# Tuning a nanobody against a bacterial regulator of autolytic activity

The target was a regulator of autolytic activity from Pseudomonadota, possibly a single domain of the protein. The binder was a nanobody of 118 residues.

Target sequence: MHKLTNSFPYLLNRVGVRMGELFSRRIEPYGVTLPMYRVMAALSEVPGQRLGDLCVMTTVELSTLSRLIGTMEKMNLVSRSRLEGNARTVAIHLTNEGATLLESLMPIAKHYEDVATSQLSRSAIEALKKTLTDIYNVLDIIEDELPEPTAREKPGKTSRRK

Starting nanobody: QVQLQESGGGLVQAGGSLRLSCAASGTTSILIRMGWYRQAPGKEREFVATIYFVGITKYADSVKGRFTISRDNAKNTVYLQMNSLKPEDTAVYYCAVATPENPDTPYWGQGTQVTVSS

In silico complex, binder last:
Amino acid sequence: MHKLTNSFPYLLNRVGVRMGELFSRRIEPYGVTLPMYRVMAALSEVPGQRLGDLCVMTTVELSTLSRLIGTMEKMNLVSRSRLEGNARTVAIHLTNEGATLLESLMPIAKHYEDVATSQLSRSAIEALKKTLTDIYNVLDIIEDELPEPTAREKPGKTSRRK
Amino acid sequence: QVQLQESGGGLVQAGGSLRLSCAASGTTSILIRMGWYRQAPGKEREFVATIYFVGITKYADSVKGRFTISRDNAKNTVYLQMNSLKPEDTAVYYCAVATPENPDTPYWGQGTQVTVSS
């Protein structure tokens, strides 16, 4: 009998939410929210991302991320620039101040991960991370079963001009 | 160890202004928060204002609109501009700073006296 409390969506969500909540509380004295941390970490890993790429990497909805980037720019944590060869494409970069702040926060994130996995061997941790990545990727089968999303207006083929 | 040097206190008439400064040294860590507390004779130390590394500010209700906190991250220095001073603002003002190693427990300065005469 399939039970909610033993299902993957339930177990994964509870772990993710609890770790995020505890980490958010720990970093609050820094004036940083969890989404701000995740943006800084993503830009440290892959500098100079476009907003759309950052949405994919952080799993944050586009309008929400756009507002967050604006706030972080006012805080001097990130900056925007135009990509060479494409005047209409804007890349987002971590500033020196953002990088310095992230350096202070990243050890906390590592500590919380170490505690969460403290009963596992190094090889078990690596295997678990690979398995979760594989599960994420195989969900494309379910996506392919779904109907096309209806309705949005305009794909504008005039593209980002508009 | 973090060391704090406060300055700018003194005697001023009601309605006047003072600017307090606090320079932090002895650390290579960022100062995640810097702020000011005050203690009048016979009273408990109370919060005045704080400013985060990222620029967020918070003020006690009693000083909103009259005091402005700012910081210079390159100099590890926090400032408190105190305008429209009242006799009730008379207190020893203490600088407080937090580091990543002790995010919940600030380091305290020795204090600087502010006296507002009527």

The site was largely helical, bringing together the target's Arg25–Gly31 stretch, Met75–Leu77, and a helical face bearing Glu97, Thr100, Leu101 and Ser104. Residues are numbered sequentially along each chain, without an antibody numbering scheme.

Each mutant was made from the current lead, initially the starting nanobody, and compared with it. All structures and binding effects came from computation rather than experiment.

## 1. G55Y

G55Y, in CDR2, was predicted to diminish binding sharply. The binder's Gly55 had made no steady target contact, and with tyrosine there, no reliable pose emerged. Contacts could not explain the drop, and the change was discarded.

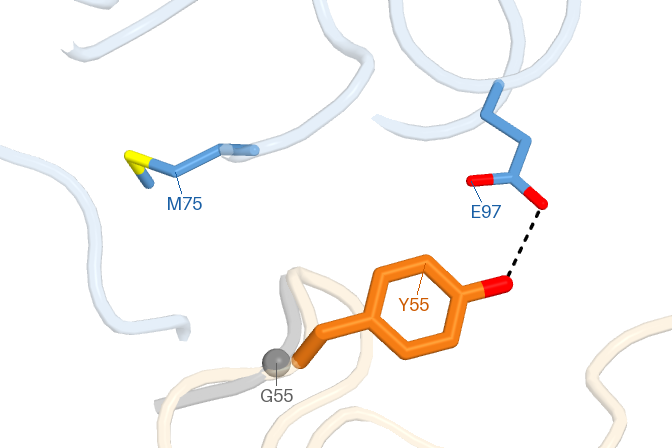
G55Y near target Met75 and Glu97, with the old side chain gray, the new one orange and target residues blue, as in all close-ups. These views use one predicted model apiece and draw its polar contacts as dashes; the discussion ignores those that don't recur across predictions.

## 2. I32V + F53G

I32V + F53G ranked far lower. In CDR1, Ile32 had rested against target Pro29 and Tyr30, while Phe53 in CDR2 lay on target Leu101. Both changes removed hydrophobic surface, a plausible reason why the mutant's placement became uncertain, though this pair could not apportion the blame.

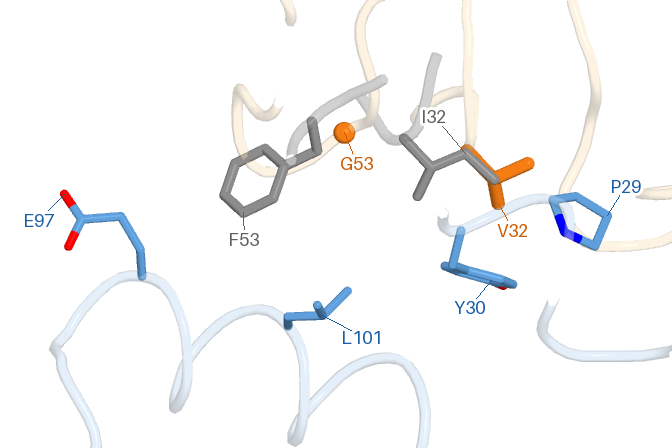
I32V + F53G with target Pro29, Tyr30, Glu97 and Leu101.

## 3. R33A + I56S

R33A + I56S was expected to hurt badly. Arg33 in CDR1 had hydrogen-bonded to the backbone of target Pro29, and Ile56 in CDR2 had covered target Gly31 and Met75. The short replacements may have lacked the reach for either role, and no dependable complex was modelled.

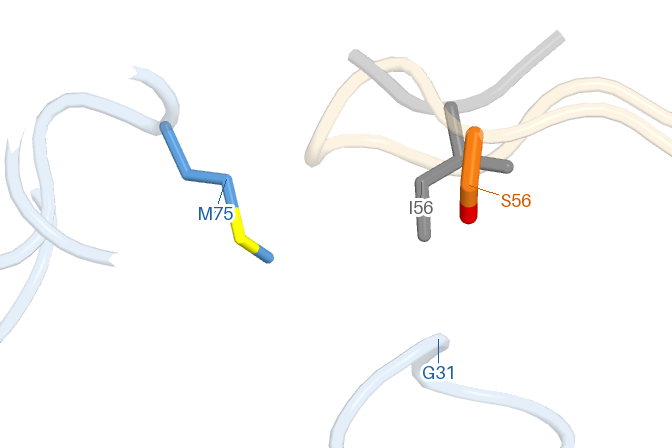
I56S beside target Gly31 and Met75.

## 4. V54A + D104W

V54A + D104W outperformed the starting nanobody in silico and became the current lead. In CDR2, Ala54 kept valine's contacts with target Met75 and Leu77 but let go of Gly31. In CDR3, Trp104 traded aspartate's salt bridge with target Arg26 for packing against both Arg26 and Pro29. A broad indole ring can suit the flat surfaces of arginine and proline.

Elsewhere, the binder's Phe53 gained target Glu97 and Thr100, while its Ile56 and Pro100 lost packing with target Gly31 and Tyr30, respectively. Neither change was tested alone, so the credit belonged to the pair.

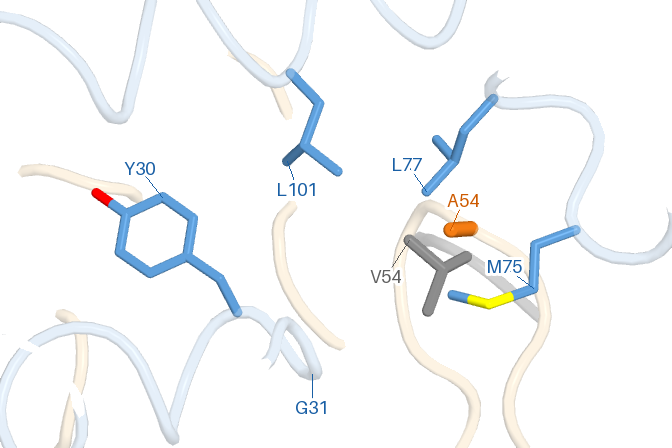
V54A among target Tyr30, Gly31, Met75, Leu77 and Leu101.

## 5. R33W + W104E

With R33W + W104E, predicted binding was greatly reduced. The changes replaced the arginine that bonded to target Pro29 and the tryptophan that lay over Arg26 and Pro29. Glutamate might in principle have paired with target Arg26, but no trustworthy pose showed this.

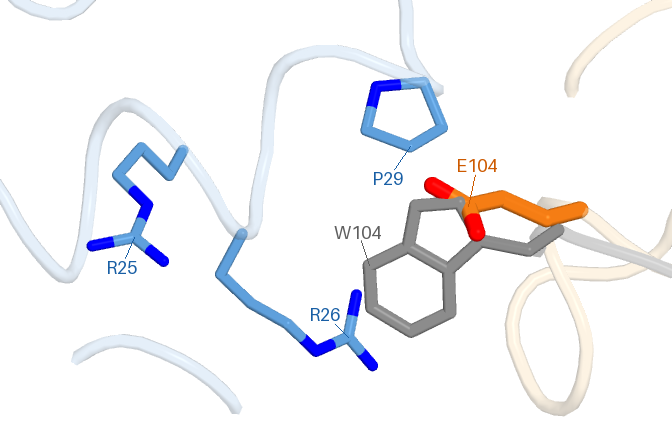
W104E near target Arg25, Arg26 and Pro29.

## 6. Y52R + P103G

Y52R + P103G underperformed severely in silico. Tyr52 in CDR2 had spanned target Pro29, Tyr30 and Gly31, and Pro103 in CDR3 had also met Pro29. Exchanging two rings for a charged chain and a flexible glycine probably removed both surface and rigidity, and the binding arrangement was left unresolved.

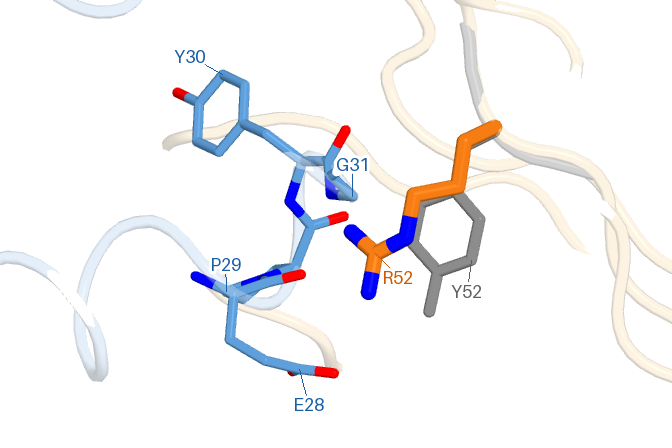
Y52R, laid onto the earlier design's pose, with target Glu28, Pro29, Tyr30 and Gly31.

## 7. I30V + A54I

I30V + A54I ranked far below the current lead. In CDR1, Ile30 had pressed against target Leu101 and Ser104, whereas valine only grazed Thr100 and Ser104. Ile54 touched target Gly31 and Met75 but lost alanine's contact with Leu77. The pair thus gave up packing on two target leucines, which may explain the decline.

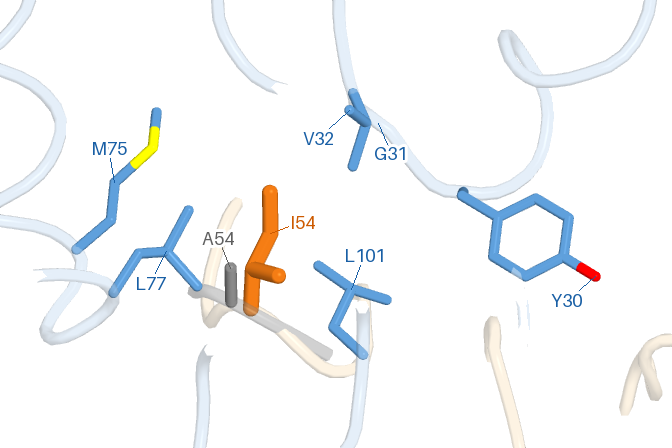
A54I with target Tyr30, Gly31, Val32, Met75, Leu77 and Leu101.

## 8. Y52L

Y52L alone was predicted to diminish binding greatly, and it left no credible pose. Leucine is hydrophobic but lacks tyrosine's flat ring and hydroxyl group. Covering target Pro29, Tyr30 and Gly31 apparently took more than a nonpolar side chain.

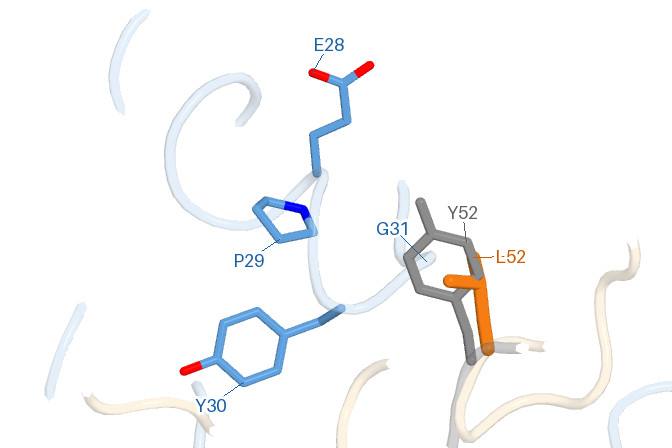
Y52L beside target Glu28, Pro29, Tyr30 and Gly31.

## 9. I32V

On its own, I32V was expected to hurt substantially. Valine is just one carbon smaller than isoleucine, yet the mutant could not be placed with confidence. This suggested that the binder's Ile32 fitted closely against target Pro29 and Tyr30.

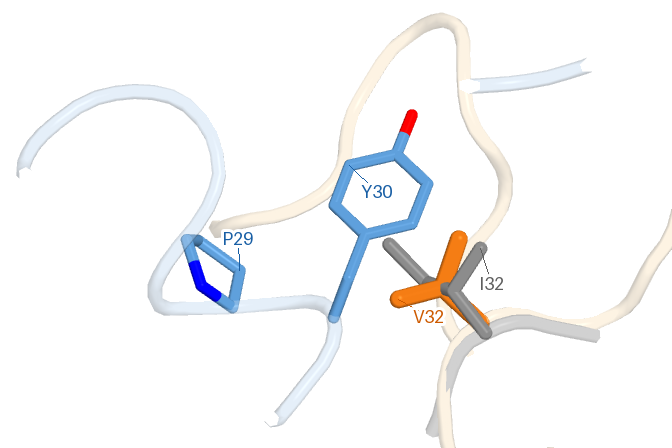
I32V next to target Pro29 and Tyr30.

## 10. I32L + F53Y

Predicted binding was much reduced by I32L + F53Y, and the pose was again uncertain. Leucine moved the branch point of the side chain facing target Pro29 and Tyr30. Tyrosine added a hydroxyl to the ring lying on target Glu97, Thr100 and Leu101. Either conservative change might have spoiled a snug fit.

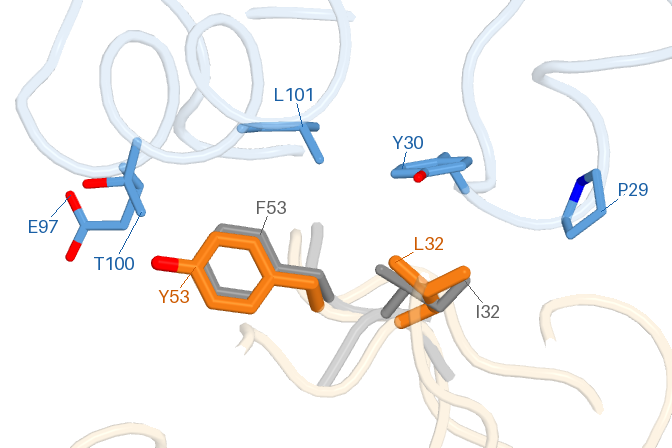
I32L + F53Y with target Pro29, Tyr30, Glu97, Thr100 and Leu101.

## 11. G55Y

Made on the V54A + D104W background, G55Y was predicted to boost binding and was carried into the current lead. Where glycine had made no steady contact, Tyr55 packed against target Glu97 and hydrogen-bonded to it, a natural pairing for a hydroxyl and a carboxylate. The binder's framework Asn73 also gained a hydrogen bond to Glu97.

The same change had ranked far lower in the first mutant, so its effect depended on context. The smaller neighboring Ala54 may have let CDR2 accommodate the ring, although Trp104 could also have mattered.

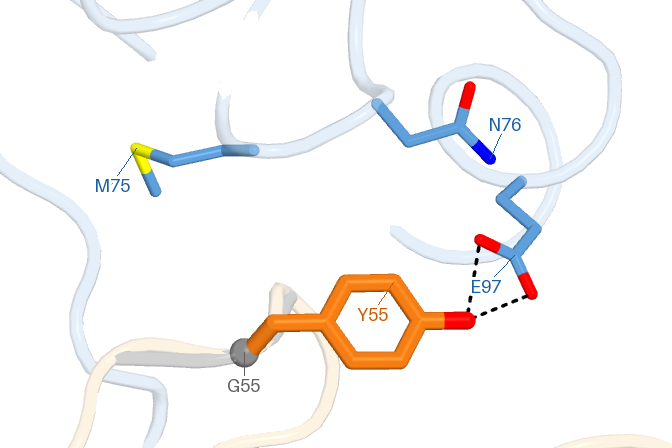
G55Y near target Met75, Asn76 and Glu97.

## 12. P100E

P100E, in CDR3, underperformed by a wide margin in silico. Proline had only brushed target Arg26, Tyr30 and Ser104. Glutamate hydrogen-bonded to Tyr30 and Ser104 and packed against Tyr30, while the binder's Ile56 regained target Gly31. These added contacts did not explain the result; lost loop rigidity or the cost of burying a charge may have outweighed them.

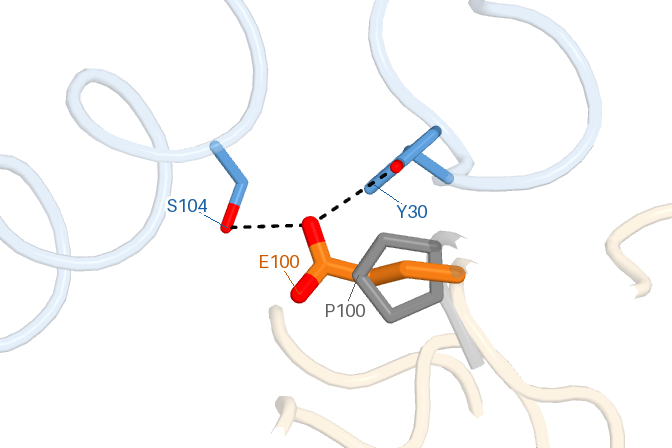
P100E with target Tyr30 and Ser104.

## 13. P103V

P103V ranked much lower. Valine preserved proline's contact with target Pro29, but the binder's adjacent Trp104 came away from target Arg26. Pro103 may therefore have shaped CDR3 so that the tryptophan sat well.

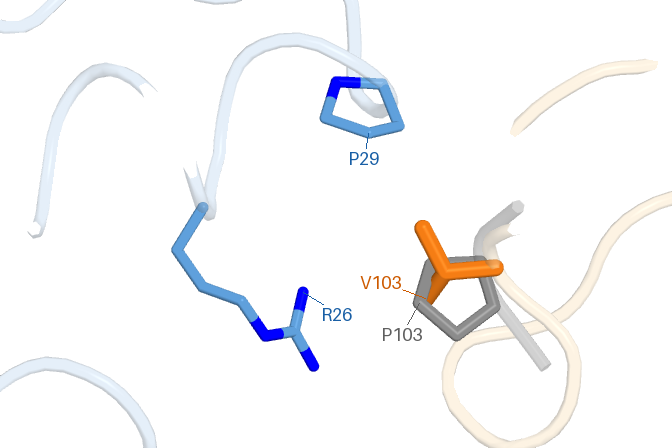
P103V near target Arg26 and Pro29.

## 14. R33L + Y52V

R33L + Y52V was expected to hurt considerably. Leu33 replaced arginine's backbone hydrogen bond with packing on target Pro29 and Tyr30, while Val52 kept only Tyr30 of tyrosine's partners.

The pose shifted. The binder's Thr50 picked up packing and a backbone hydrogen bond at target Pro29, and its Pro103 reached target Ile108. However, its Ile32 left target Pro29 and Tyr30, and its Ile30 left Ser104. The new contacts seemingly could not make up for the old ones.

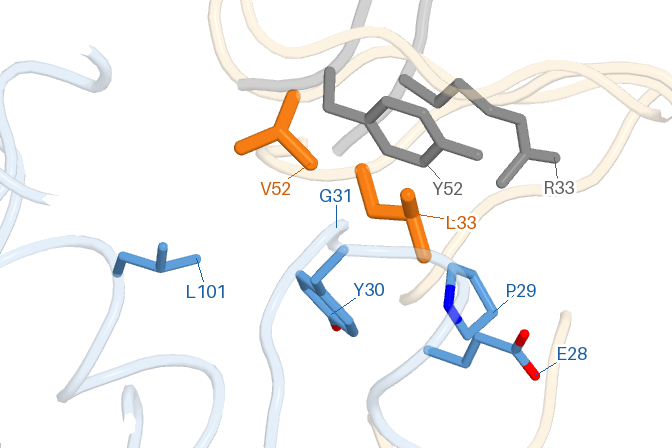
R33L + Y52V with target Glu28, Pro29, Tyr30, Gly31 and Leu101.

## 15. I56Q + A98Y

With I56Q + A98Y, predicted binding was improved, and both changes were kept. Gln56 retained isoleucine's packing on target Met75 and added a hydrogen bond to the backbone of Gly31. Glutamine offers both a carbon stem and a polar tip, which suits such a mixed surface.

Position 98 in CDR3 made no steady target contact as alanine or tyrosine, though an indirect contribution could not be excluded. The ranking rose even as the binder's Arg33 lost its hydrogen bond to target Pro29.

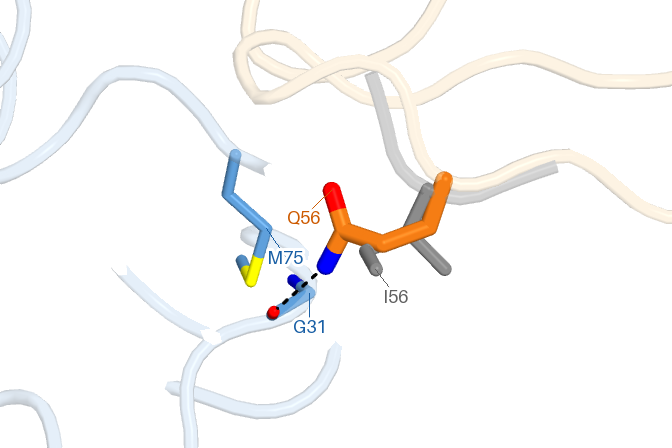
I56Q beside target Gly31 and Met75.

## The resulting design

The best design carried V54A + G55Y + I56Q + A98Y + D104W. It ranked far higher than the starting nanobody, and its interface was predicted with confidence.

Final nanobody: QVQLQESGGGLVQAGGSLRLSCAASGTTSILIRMGWYRQAPGKEREFVATIYFAYQTKYADSVKGRFTISRDNAKNTVYLQMNSLKPEDTAVYYCAVYTPENPWTPYWGQGTQVTVSS

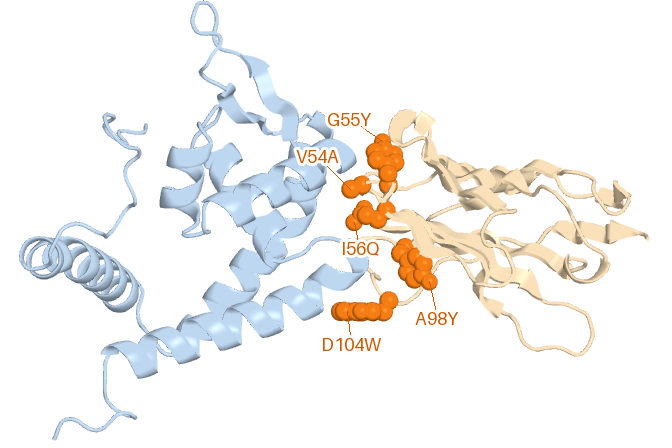
The whole final complex, with the target pale blue, the binder pale orange and side chains that differ from the start as orange spheres.

## What this target wants from a binder

The predictions favored close hydrophobic cover of target Pro29 and Tyr30, supplied by the binder's Ile32 and aromatic Tyr52. In CDR3, they favored a rigid Pro103 beside a broad Trp104 lying over target Arg26 and Pro29. At target Leu101, the preferred designs kept the binder's hydrophobic Ile30 and Phe53, although neither was changed alone.

In CDR2, the favored combination was a small Ala54 against target Met75 and Leu77, followed by side chains able both to pack and to hydrogen-bond: Tyr55 at target Glu97, and Gln56 at Gly31 and Met75. Tyr55 was favored only with Ala54 and Trp104 in place.

The predictions argued against shortening the binder's Ile32, removing the ring of Tyr52, or replacing Pro100 or Pro103. Every mutant that altered Arg33 also ranked far lower, though always with a second change. Conservative swaps and extra hydrogen bonds were no guarantee of better predicted binding.